Side-chain swaps in a minibinder against the streptococcal EXLDI protein

The site on the Streptococcus EXLDI protein posed a problem of mixed chemistry. Exposed aromatic rings lay near strands bearing arginines, lysines and acidic residues, so a binder had to cover nonpolar surface while leaving charged groups with partners or access to water.

Target sequence: MTYEEIKLRLLEDGIRSYKIFQGIKIYSHTVKTEDEQKQISKRVYLTKKQHYVYYERTDPNWYYWNKDRENANFDPSDINENTLFEVANDLESLTKYLGKDIIHRLAEKVKHGEVTEYLDI

Starting minibinder, 74 residues: QSTREKIREMLDYAEYKVSEFNSDGSFFFVSEGDESDDGSIYSFSSESSISAYREELDFMFKTVSRVIIRLLSQ

All structures and effects on binding described here were computed, not measured in a laboratory. Each design was made from the best one so far, called the current lead, and every swap refers to a binder residue.

For S26L/M60K, the predicted binding outlook was strongly negative relative to the starting design. Binder loop residue S26 had hydrogen-bonded to target E4, and M60, on the binder's second helix, had rested against target W62. The variant could not be placed reliably. A charge beside the tryptophan may have been costly, although the loss of the serine hydroxyl could also have contributed.

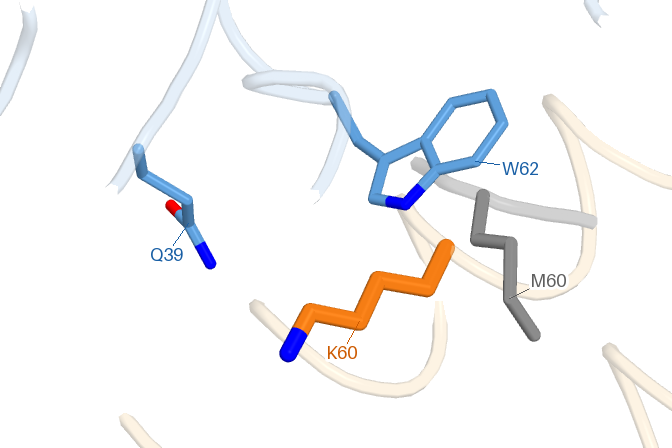
M60K is shown with target Q39 and W62, with the old side chain in gray, the new one in orange and target residues in blue. Only one of the repeated predictions is pictured each time, with dashes for its possible hydrogen bonds; the description keeps to bonds found in a majority of the models.

With the starting design as the baseline, K17R/Y42F raised predicted affinity. On the binder's first helix, K17 had formed a salt bridge with target D59 while lying near the like charges of target R43 and R57. The arginine lost that bridge and stayed close only to R57, and binder loop position 42 made no steady contact in either form. Elsewhere, binder E20 gained a salt bridge to target R57, and binder F27 and V64 met target K25 and W62, respectively, although binder M10 left target F74. Better charge balance plausibly helped, but neither swap was tested alone. This design became the current lead.

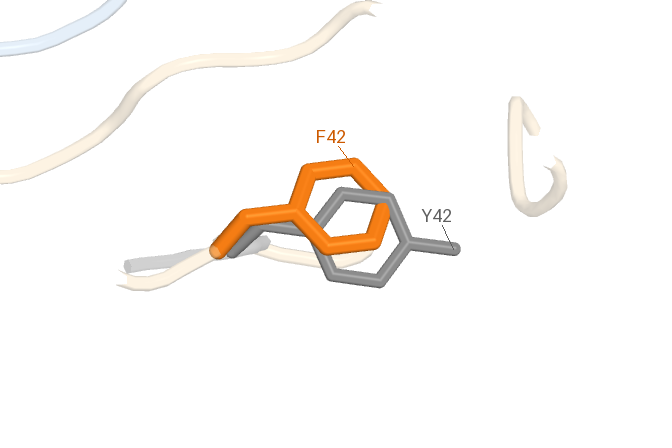
Y42F is shown with no target residue near enough to draw.

The model suggested that S40Q/E55M left affinity far lower than before. Binder loop residue S40 had no steady partner, whereas E55, on the binder's second helix, had lain against target Y63. No dependable complex emerged, and these sparse contacts did not explain so large a loss.

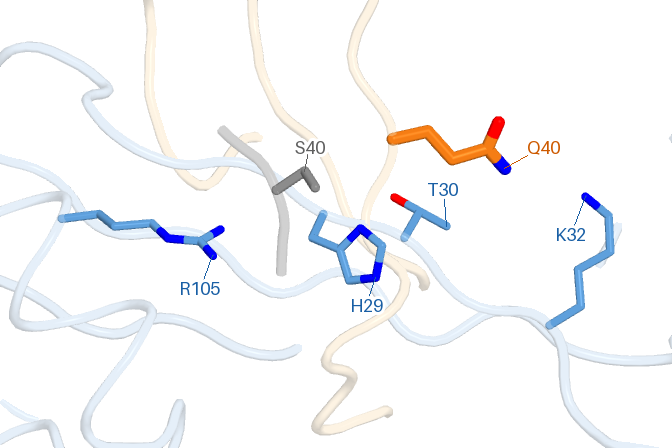
S40Q is shown with target H29, T30, K32 and R105.

With F27W/G39F, computed binding came out about equal to that of the current lead. The larger ring at binder loop position 27 kept target K25 and also reached S28, while binder F39 found no lasting partner. Binder I41 lost its packing against target L106 and K109. Extra aromatic bulk in the loop apparently brought no net benefit, and the swaps were dropped.

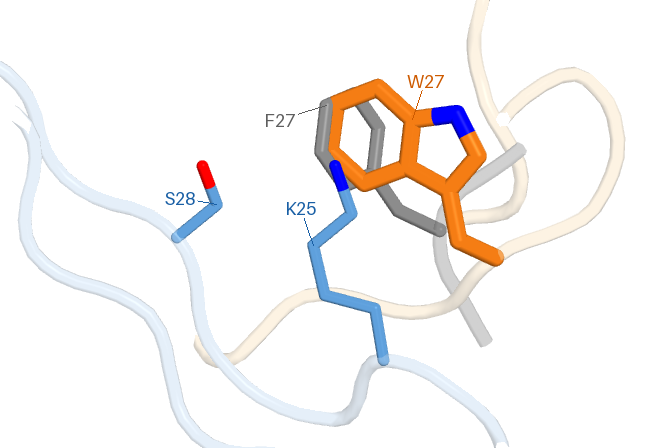
F27W is shown with target K25 and S28.

Against the target, the Y13W/R66K form was predicted to perform far worse than the current lead. Y13, on the binder's first helix, had hydrogen-bonded to target D59 and W62 and nestled against W62, I79 and E81. Binder R66, on the second helix, had bonded to target N66 and the backbone of W65. The variant's placement was uncertain. Tryptophan may have fitted the tyrosine's niche poorly, and lysine offers fewer hydrogen-bond donors than arginine.

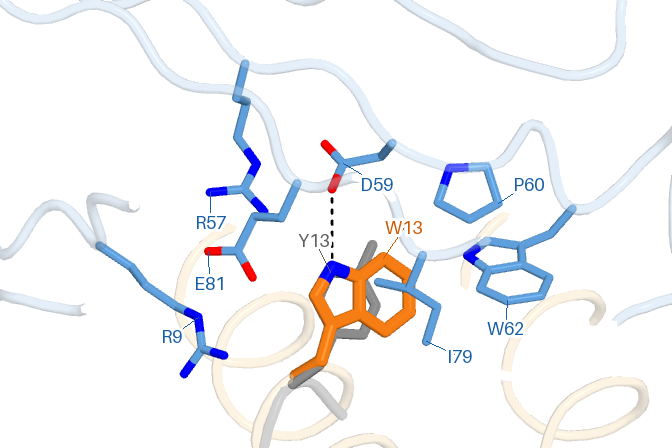
Y13W is shown with target residues including D59, W62, I79 and E81.

Y13F/M60D amounted to a large downgrade in predicted binding. The first swap removed the hydroxyl suited to bonding with target D59 and W62, and the second put a carboxylate where methionine had covered target W62. Either could explain why no convincing binding mode was found. Both designs with a charge at binder position 60 had now fared badly, though each carried a second swap.

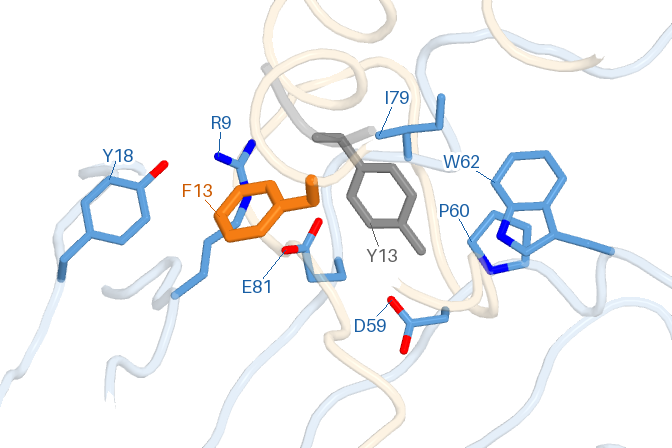
Y13F is shown with target residues including D59, P60, W62 and I79.

For S23T/E32L, the modelled binding outlook was neutral. Threonine at position 23 of the binder's first helix only grazed target E4 and E5, and leucine gave up the contact of binder loop residue E32 with target H29. The binder shifted, bringing its F27 against target I24. Both swapped positions appeared peripheral, and the current lead was kept.

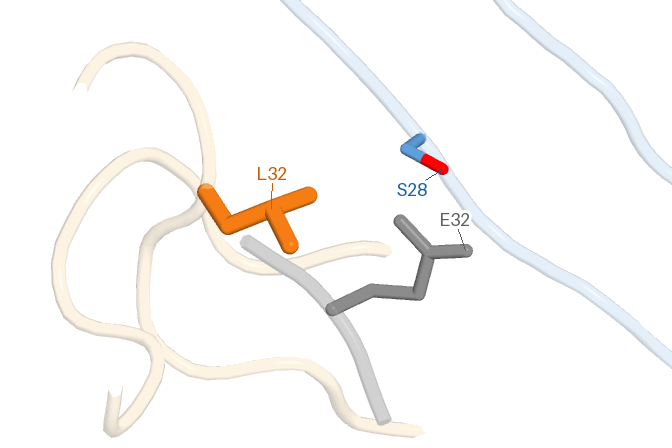
E32L is shown with target S28.

Relative to the current lead, I41L/V67L lowered predicted affinity. Binder I41 had touched target R105, L106 and K109, but leucine kept only K109. On the binder's second helix, L67 retained target P76 and lost F74. The binder moved and formed new salt bridges to target D75 and R9, while its Y13 lost target W62 and its Y16 lost a bond to the backbone of target K7. The disturbance of these first-helix contacts may have outweighed the new charge pairs.

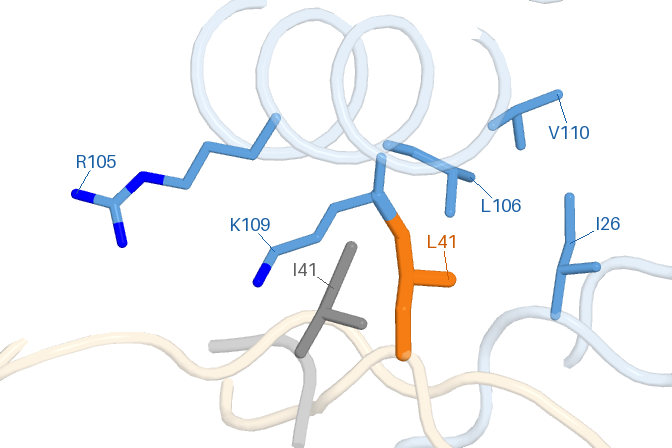
I41L is shown with target I26, R105, L106, K109 and V110.

The model suggested that F27L/K62Y left affinity about where it was. Binder L27 lay against target K25 as phenylalanine had, so a ring seemed unnecessary there. On the second helix, binder Y62 only brushed target N66, against which the lysine had packed, and binder R66 lost its hydrogen bond to the same residue. Neither swap was retained.

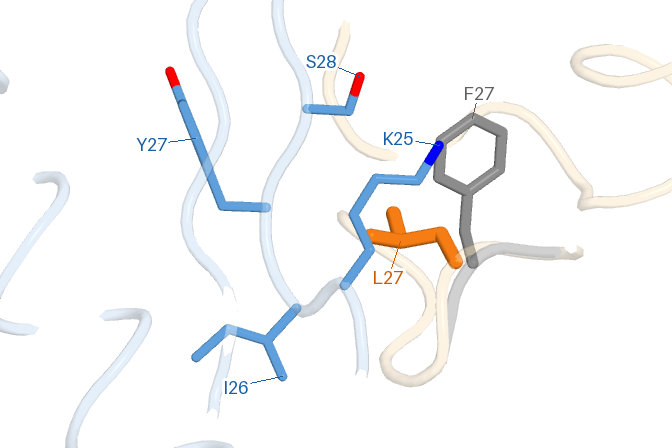
F27L is shown with target K25, I26, Y27 and S28.

With I41V/R66W, predicted binding came out roughly level with the current lead, which stayed in place. The shorter binder V41 no longer reached target R105, L106 or K109. Binder W66 exchanged the arginine's hydrogen bonds for packing against target E70. Both original sets of contacts thus looked dispensable, which made Y13W the likelier source of the loss in Y13W/R66K.

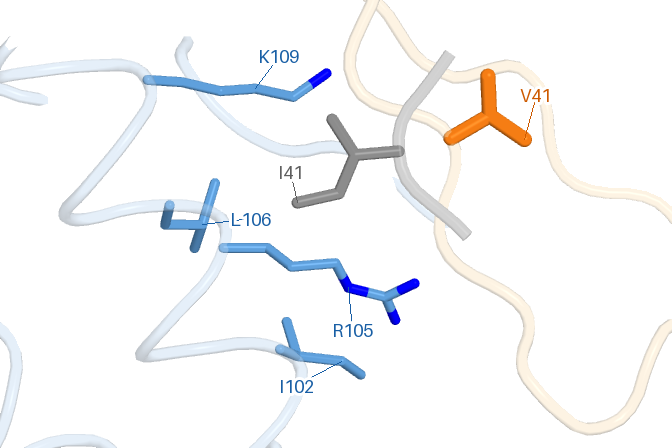
I41V is shown with target I102, R105, L106 and K109.

The M10Q/E20M form performed far worse than the current lead in the prediction. On the first helix, binder M10 had covered target P76 and I79, and binder E20 had formed salt bridges with target R43 and R57. No trustworthy arrangement was obtained. One swap offered a polar amide to a nonpolar patch and the other removed the counter-charge for two arginines, so either mismatch could have been responsible.

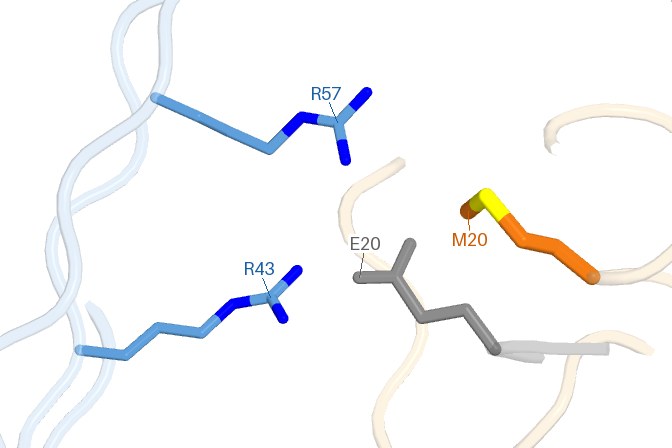
E20M is shown with target R43 and R57.

F29Y/E32L was essentially neutral for computed binding and was not carried forward. Binder F29 had leaned on target K109, whereas tyrosine only skimmed target K25. Binder L32 again gave up target H29, which instead hydrogen-bonded to the backbone of binder G39. This loop seemed able to trade contacts at little cost.

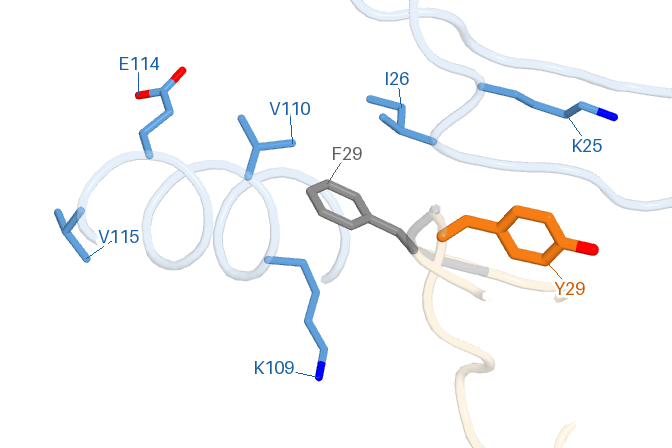
F29Y is shown with target residues including K25, I26, K109 and V115.

For F59H/T63V, the predicted binding outlook was positive. Both positions lay on the binder's second helix, facing the target's aromatic cluster. Histidine preserved the phenylalanine's packing against target W62, Y63 and N66 and added a hydrogen bond to N66. Valine, which has a methyl in place of threonine's hydroxyl, kept target W62 and F74 and also met W65 and N66. Matching polarity more closely with little change in shape probably helped, although the two contributions were not separated. This design became the current lead.

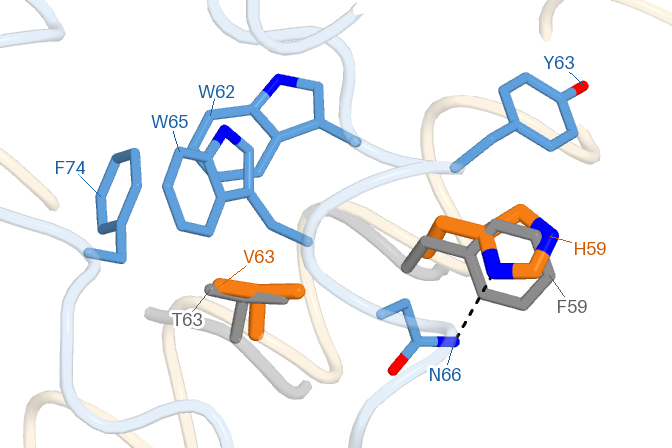
F59H and T63V are shown with target W62, Y63, W65, N66 and F74.

With the new lead as the baseline, S23R/V67T kept predicted affinity about level and was set aside. Binder R23 made only glancing contact with target E5 and K7. Binder T67 held target P76 but lost F74, and a shift in position brought binder F42 onto target I26. Losing F74 at this position was therefore unlikely to explain the I41L/V67L result by itself.

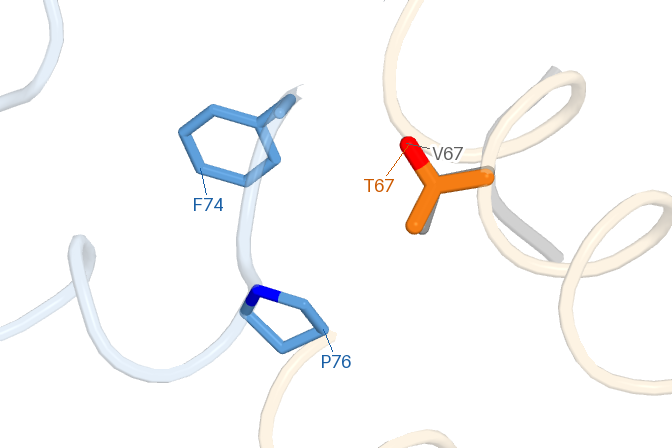
V67T is shown with target F74 and P76.

The model suggested that E20F/E32L left affinity much lower than before. Phenylalanine could not replace the salt bridges from binder E20 to target R43 and R57, and the variant lacked a well-defined placement. Binder E32 had no steady contact in the current lead, and E32L had been tolerated in two earlier designs, so the loss of the acid at position 20 was the probable cause.

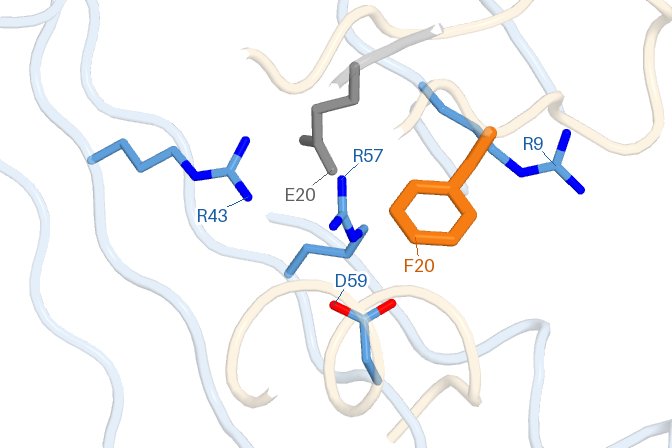
E20F is shown with target R9, R43, R57 and D59.

With E55Y/M60I, computed binding came out weaker than for the current lead. Binder Y55 still met target Y63, and binder I60 still met target W62. However, the backbone hydrogen bonds from binder A52 and E56 to target Y63 disappeared, as did the bridge from binder E20 to target R57. New contacts with target R16 and L106 apparently did not compensate. The bulkier tyrosine or the branched isoleucine may have altered how the second helix met the aromatic cluster.

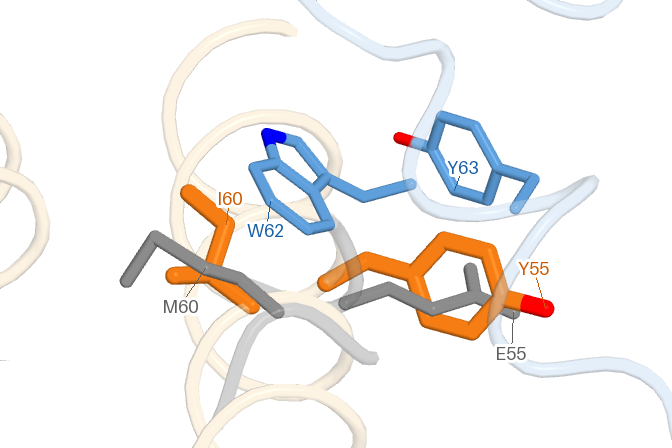
E55Y and M60I are shown with target W62 and Y63.

The best design overall carried K17R/Y42F/F59H/T63V. It was predicted to bind better than the starting design, and its interface was modelled with confidence.

Final sequence: QSTREKIREMLDYAEYRVSEFNSDGSFFFVSEGDESDDGSIFSFSSESSISAYREELDHMFKVVSRVIIRLLSQ

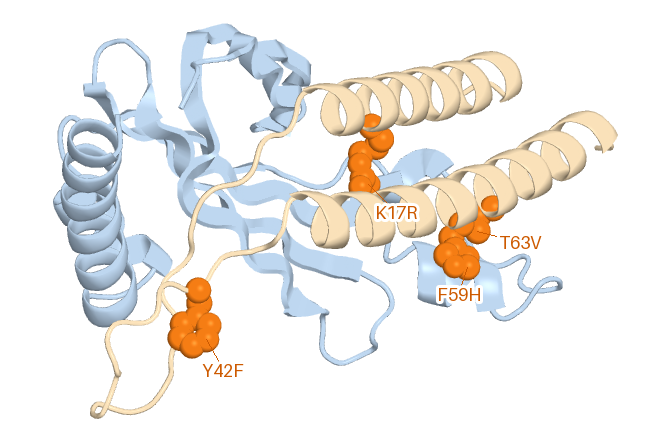
The final complex is shown with the target in pale blue, the binder in pale orange and the side chains that differ from the start as orange spheres.

Taken together, the predictions favored an interface carried by the binder's two helices, although paired swaps left individual roles a matter of inference. On the first helix, they favored an acid at position 20 for target R43 and R57, tyrosine at 13 for target D59, W62 and I79, and a nonpolar residue at 10 for target P76 and I79. Arginine at 17 was favored together with phenylalanine at 42. On the second helix, they favored methionine at 60 against target W62, a small hydrophobic residue at 63 within the aromatic cluster, and a ring at 59 able to hydrogen-bond to target N66. Binder positions 23, 27, 29, 32, 39 and 62 tolerated the swaps tried without evident gain. The changes to avoid were removing the acid at 20, replacing the tyrosine at 13 and putting a charge at 60, and both designs that replaced the glutamate at 55 also lost predicted affinity.